Designing a nanobody against the TusB sulfurtransferase subunit

This site poses the problem of covering bulky hydrophobic side chains that lie right beside charged ones. Tryptophan and isoleucine gain from being shielded from water, whereas arginine and glutamate are costly to bury without a polar partner. The target was sulfurtransferase complex subunit TusB from a Xanthomonadales bacterium, possibly just one domain of it, and the binder was a 122-residue nanobody.

Target sequence: MSALHHVSVGPTAREHWAQLELALGEGDVLVLLDGATADLAAIAAWKRSLALELRCVIPQIALLAGLAVPPAIEVIDDRHWWRLIASHEILLEWN

Starting nanobody: QVQLQESGGGLVQPGGSLRLSCSASGSTFLIIIMGWYRQALGKQRELVANIFRDGYTDYIDSVKGRFTISRDNAKNMVYLQMNSLKPEDTAVYFCNAVEMDRRHLSRIRQYWGQGTQVTVSS

In silico complex, binder last:
């Protein structure tokens, strides 16, 4: 049973990210929002360092103009985001 | 705070029909998903149907072709038309709403109604 995480802080919020890492499970989905979008390259590098199947997505509405999105991060539309919310029993927020 | 109020439950014969209604009040943000879940005695609560603000619908397989979900966004109402009812549809039906704050996108709130009993018995 995978979890959907809404993440609003980036890796520089070290305590939140350490707690996030402890809460991660195989096949979990991270939705990157707000402060988490400040350094997507750092998040892509962090994802590569995990021995875990993890999906990182960013909703189009959260994507600032001109922001480069690494290949490890998928851009999704509103309907796809809403389907993720509706299909996960475990919803976690990291603010 | 969103408050959800269900109505329309009751006792019906197999093959009968019911229409459930749910009103959402007190919303200050966008209700992106409304839906119906059900819980039969001794079982886990399960999704029955969802409807998104854009009109997209999803159903569990056991109700497809028999149940129809619809919503009125202006009134924050959701409906479940239940046709060809079977004894296995007997459950307490719960309205669910998911609210999103466009200013703080990580703020996703779920709300639940009190439930309405549907009993299908000969």
């Amino acid at each position: 049973m995978s979890a959907l995480h809404h993440v609003s802080v980036g890796p520089t919020a070290r305590e939140h990210w350490a707690q996030l890492e402890l809460a991660l499970g195989e096949g979990d989905v991270l939705v990157l929002l707000d402060g988490a979008t400040a350094d997507l390259a750092a998040i892509a590098a962090w994802k590569r360092s995990l021995a875990l199947e993890l999906r990182c997505v960013i909703p189009q509405i959260a994507l600032l103009a001109g922001l480069a999105v690494p290949p490890a991060i998928e851009v999704i539309d509103d309907r796809h985001w809403w389907r993720l919310i509706a299909s996960h029993e475990i919803l976690l927020e990291w603010n | 705070q969103v408050q959800l109020q269900e109505s329309g439950g009751g006792l019906v014969q197999p093959g009968g029909s019911l229409r459930l209604s749910c009103s959402a009040s007190g919303s200050t943000f966008l209700i992106i998903i409304m839906g119906w879940y059900r819980q039969a005695l001794g079982k886990q609560r399960e999704l029955v149907a969802n409807i998104f603000r854009d009109g997209y619908t999803d159903y569990i397989d056991s109700v497809k072709g028999r149940f129809t979900i619809s919503r009125d966004n202006a009134k924050n109402m959701v409906y479940l038309q239940m046709n060809s009812l079977k004894p296995e549809d007997t459950a307490v039906y719960f309205c669910n709403a998911v609210e999103m704050d466009r200013r703080h996108l990580s703020r996703i709130r779920q709300y639940w109604g009190q439930g309405t009993q549907v009993t299908v018995s000969s």

All structures and binding outcomes here were computed, not measured. Numbering runs sequentially along each chain and follows no antibody scheme. Substitutions always refer to the binder, whose binding loops are CDR1, CDR2 and CDR3.

Trial 1 made H104R in CDR3, where the histidine had no steady contact with the target. The prediction was that this variant may well bind as tightly as the running best, at that point the starting design, and it was not kept. The arginine found no lasting partner either. A backbone hydrogen bond from binder I108 to target E93 disappeared at no evident cost.

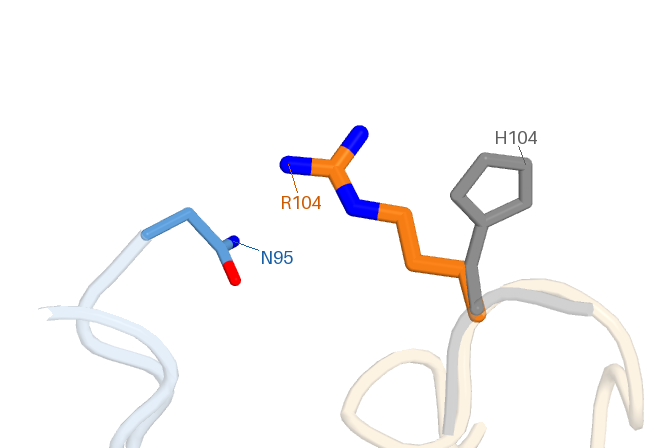
H104R near target N95, with the old side chain in gray, the new one in orange and target residues in blue. Each close-up shows one of several predicted models, with close polar atoms joined by dashes; the description keeps to bonds found in a majority of the models.

Trial 2 made F52I in CDR2, replacing a ring that lay against target R79, W82, R83 and A86. The variant was predicted to perform worse than the running best. Its position on the target was uncertain, so any reason is an inference, but a branched isoleucine probably could not cover that stretch of helix as a flat ring did.

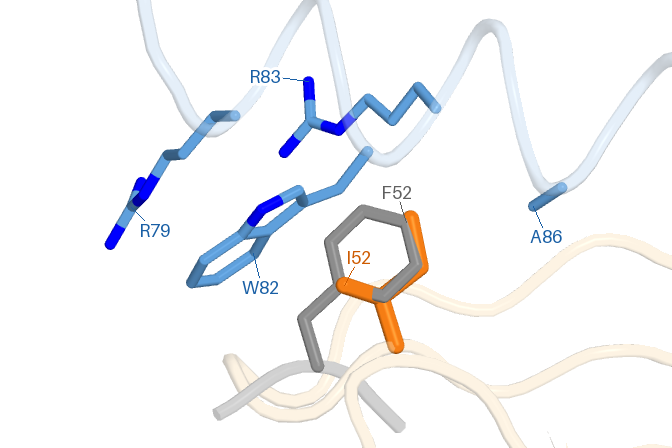
F52I with target R79, W82, R83 and A86.

Trial 3 combined L105W+S106R+I108Y+R109Y in CDR3. L105 had touched target L33, A62 and W81, and S106 had hydrogen-bonded to target S8 and N95. I108 had contacted target I85 and E93, while R109 formed a salt bridge with that glutamate. When the set was modeled, the complex was strongly destabilized, and no reliable arrangement emerged. Crowding by larger side chains and loss of the charge pair were both plausible causes.

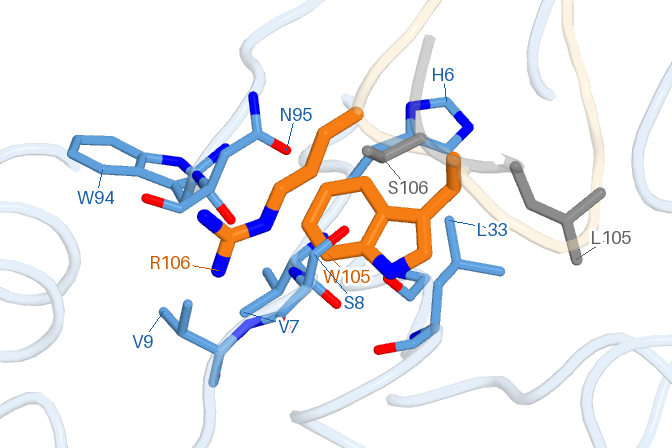
L105W and S106R laid onto the earlier design's pose, near target residues including H6, S8, L33 and N95.

Trial 4 made F52S+Y56D+S106Y+I108V. In CDR2, F52 and Y56 had both rested against target R79 and R83. In CDR3, S106 had bonded to target S8 and N95, and I108 had met target I85. Compared with the running best, this binder showed a large loss of predicted affinity and could not be placed with confidence. Removing two rings may have stripped away much of the CDR2 contact surface, though the CDR3 changes could also have contributed.

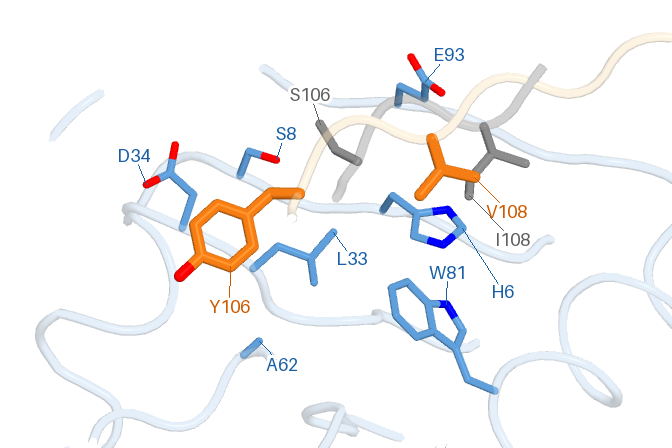
S106Y and I108V with target residues including H6, S8, D34 and E93.

Trial 5 made Q110R in CDR3, where the glutamine only grazed target L91. Predicted binding held, and the running best stayed as it was. The arginine hydrogen-bonded to the backbone of target I85 and H88. Carbonyls near the end of a helix generally suit a positive side chain, but the cost of desolvating and immobilizing it may have canceled the benefit.

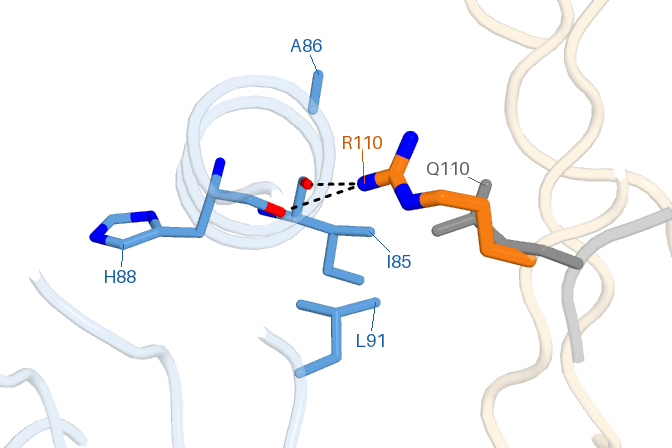
Q110R with target I85, A86, H88 and L91.

Trial 6 made I32Q+L105G+S106N+R109G. I32 in CDR1 had leaned on target W82, while the CDR3 residues supplied packing around target W81, hydrogen bonds to S8 and N95, and the salt bridge to E93. The computed outcome against the running best was a large loss. The new contacts could not be established. Two glycines would both delete side-chain interactions and loosen the loop, which may explain part of the result.

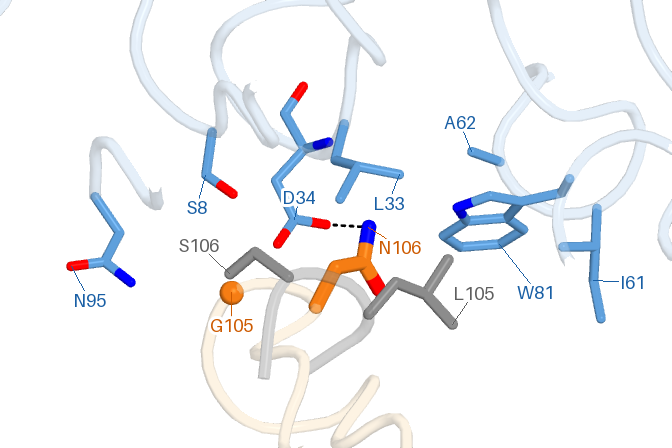
S106N and L105G with target residues including S8, L33, A62 and W81.

Trial 7 made I32L+Y56E+L105M+S106P across all three loops. The old residues had touched, respectively, target W82, the R79 and R83 pair, the patch around L33, and S8 and N95. Judging by the prediction, this variant may well bind far less tightly than the running best. The model settled on no dependable complex. Glutamate near two arginines looks attractive, but any such attraction seemingly failed to offset the other changes, which included a lost ring and a backbone-constraining proline.

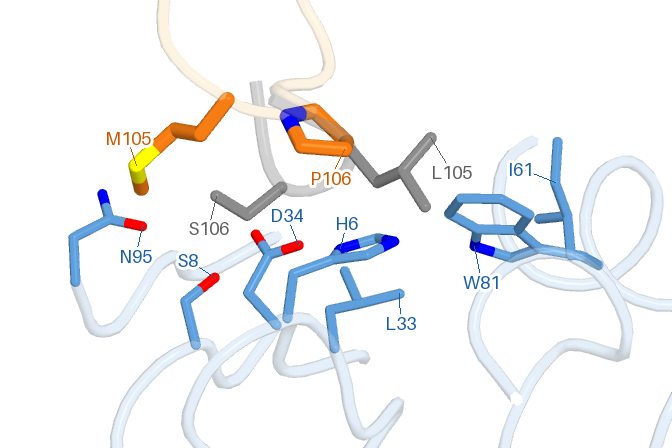
L105M and S106P superimposed on the earlier design's pose, near target residues including S8, L33, D34 and W81.

Trial 8 made I33L in CDR1, where the isoleucine nestled against target W82, I85 and A86. The variant was predicted to perform far worse than the running best, and its binding geometry was unresolved. Leucine and isoleucine are isomers of similar hydrophobicity, so the likely issue was shape. Moving the branch one carbon outward may have spoiled the fit against the helix or within the nanobody itself.

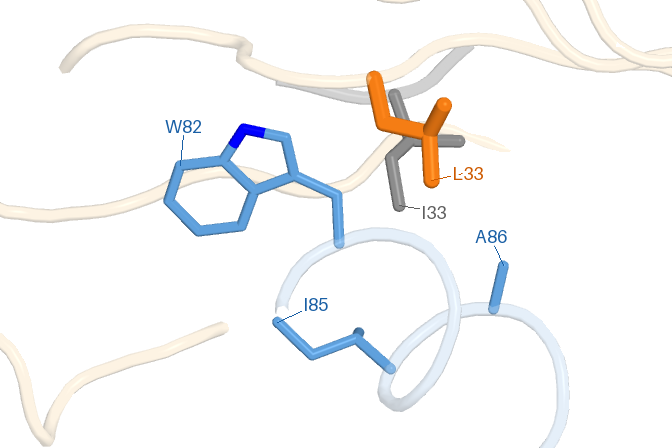
I33L with target W82, I85 and A86.

Trial 9 made L30P at a CDR1 position with no persistent target contact. When it was modeled, the complex was destabilized and had no well-defined arrangement. Direct contacts did not explain this. Proline may have distorted the loop that presented binder I32 and I33.

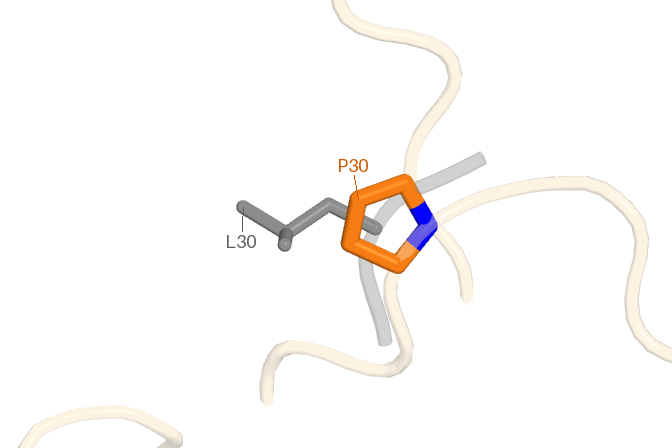
L30P, with no target residue close enough to be drawn.

Trial 10 made I32V+D54E+L105Y+S106Q. I32 and the CDR2 residue D54 had both touched target W82, and D54 also paired with target R79. L105 had sat against target L33, A62 and W81, with S106 bonding to target S8 and N95. This binder showed a large loss of computed affinity relative to the running best, with no trustworthy contacts to inspect. Three side chains grew, so a poorer fit was plausible, but no single substitution could be blamed.

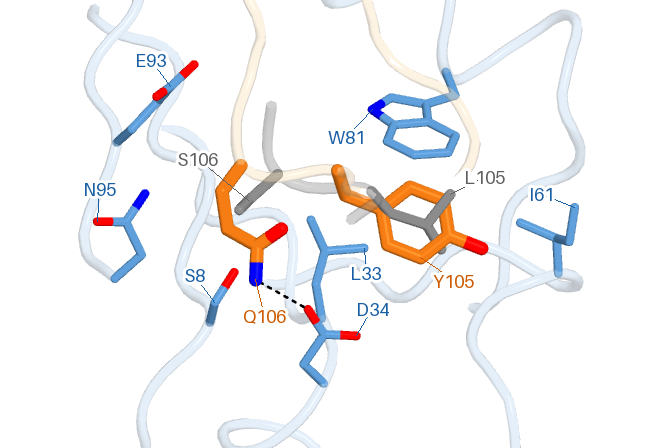
L105Y and S106Q with target residues including S8, L33, W81 and N95.

Trial 11 made Y56H in CDR2. The tyrosine had lain along target R79 and R83 and hydrogen-bonded to the latter. Predicted binding worsened sharply, and the histidine could not be reliably located on the target. Its smaller, more polar ring probably offered the arginines a poorer surface to lie against.

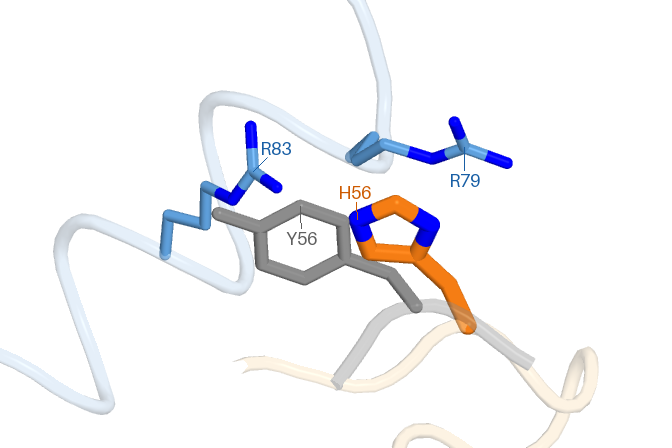
Y56H with target R79 and R83.

Trial 12 made Y56M, replacing the same tyrosine beside target R79 and R83. Set against the running best, the computed outcome was a large loss, again without a clear bound structure. Together with the histidine result, this suggested that neither a small ring nor a flexible hydrophobic chain could stand in for tyrosine's broad face, which generally pairs well with arginine.

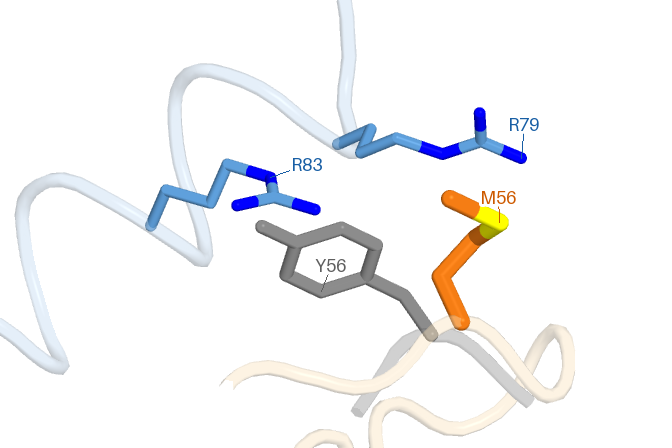
Y56M with target R79 and R83.

Trial 13 made F52Y+M100L+I108V+Q110R. F52 had covered target R79, W82, R83 and A86. In CDR3, M100 had touched target W81, I108 had met target I85 and E93, and Q110 had brushed target L91. The prediction was that this variant may well bind more tightly than the running best, and all four substitutions were carried forward.

Y52 kept a ring against target W82 and R83, and L100 stayed on target W81. V108 touched target H6 and L91 as well as I85, retaining its backbone bond to E93. R110 again reached the backbone of target I85 and H88, and the unchanged binder D58 gained a salt bridge with target R83. Small adjustments may have seated both loops better. Q110R alone had been neutral, and no variant isolated the others, so the credit belonged to the set.

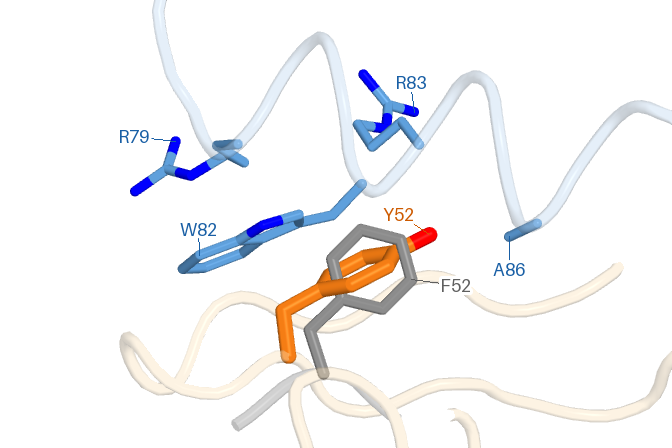
F52Y with target R79, W82, R83 and A86.

Trial 14 made H104R on the new running best, in which the histidine just skimmed target D34. The variant was predicted to perform on par with that design and was not kept. Arginine also made only glancing contact with D34, which suggested that a nearby opposite charge was worth little without a steady salt bridge.

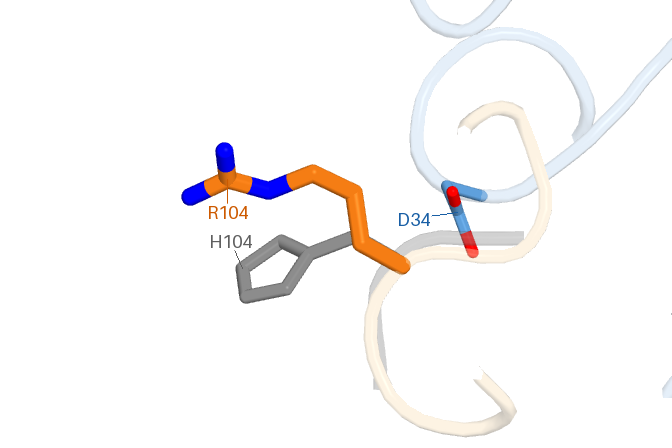
H104R with target D34.

Trial 15 made Y56F+D58Y+L100F+L105V. In CDR2, Y56 had rested on target R79 and R83, and D58 had paired with R83. L100 and L105 had shared target W81, with L105 also touching target L33 and A62 and bonding through its backbone to D34. The modeled complex was greatly destabilized, leaving the new contacts uncertain. Loss of the salt bridge and a changed fit around W81 were reasonable suspects, and the result could not show whether the Y56 hydroxyl mattered.

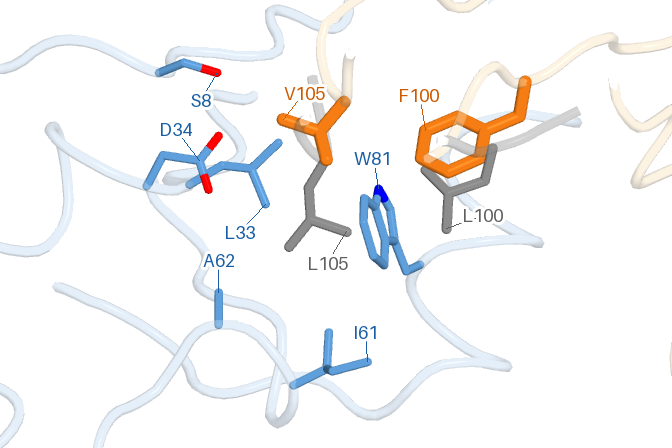
L105V and L100F with target residues including L33, D34, A62 and W81.

Trial 16 made R53I in CDR2, where the arginine lay against target W82. Predicted binding improved over the running best, and the substitution was kept. Isoleucine touched the same tryptophan. Elsewhere, binder R110 gained packing against target L91, binder I33 lost contact with target A86, and binder V108 lost both its contact with target L91 and its backbone bond to E93. Those shifts did not obviously explain a gain. A compact hydrophobic side chain may have suited the tryptophan better while removing a positive charge near target R79 and R83.

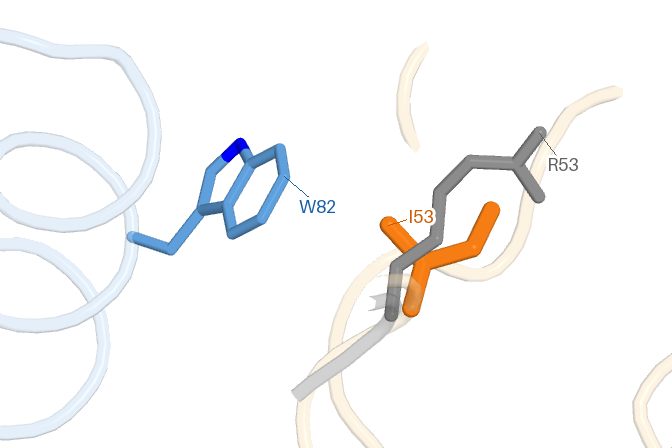
R53I with target W82.

The overall best design was therefore F52Y+R53I+M100L+I108V+Q110R. It was predicted to bind far better than the starting nanobody, and its interface was modeled with confidence.

Final sequence: QVQLQESGGGLVQPGGSLRLSCSASGSTFLIIIMGWYRQALGKQRELVANIYIDGYTDYIDSVKGRFTISRDNAKNMVYLQMNSLKPEDTAVYFCNAVELDRRHLSRVRRYWGQGTQVTVSS

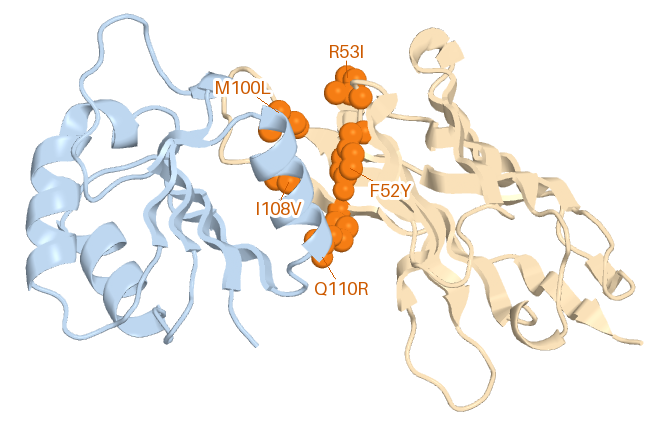
The whole final complex, with the target in pale blue, the binder in pale orange and side chains that differ from the start as orange spheres.

For this target, the predictions favor close hydrophobic coverage of the helix carrying W81, W82 and I85. Binder I32, I33, Y52 and I53 gathered around target W82, while binder V98 and V108 covered target I85. Binder L100 and L105 met target W81, with L105 also reaching target L33, I61 and A62. The single substitutions argue most directly for isoleucine at binder positions 33 and 53, an aromatic ring at 52 and tyrosine at 56.

Around that core, the favored design supplied polar partners: binder D54 and D58 for target R79 and R83, binder R109 for target E93, and binder R110 for the target backbone at I85 and H88. It also kept a small serine at 106, although changes at 105 and 106 were only ever tested in groups. The predictions argue against proline at binder position 30, trading away the broad CDR2 rings, and remodeling 105 and 106 together. They also caution against assuming that a similar side chain will fit, since even I33L carried a large predicted cost.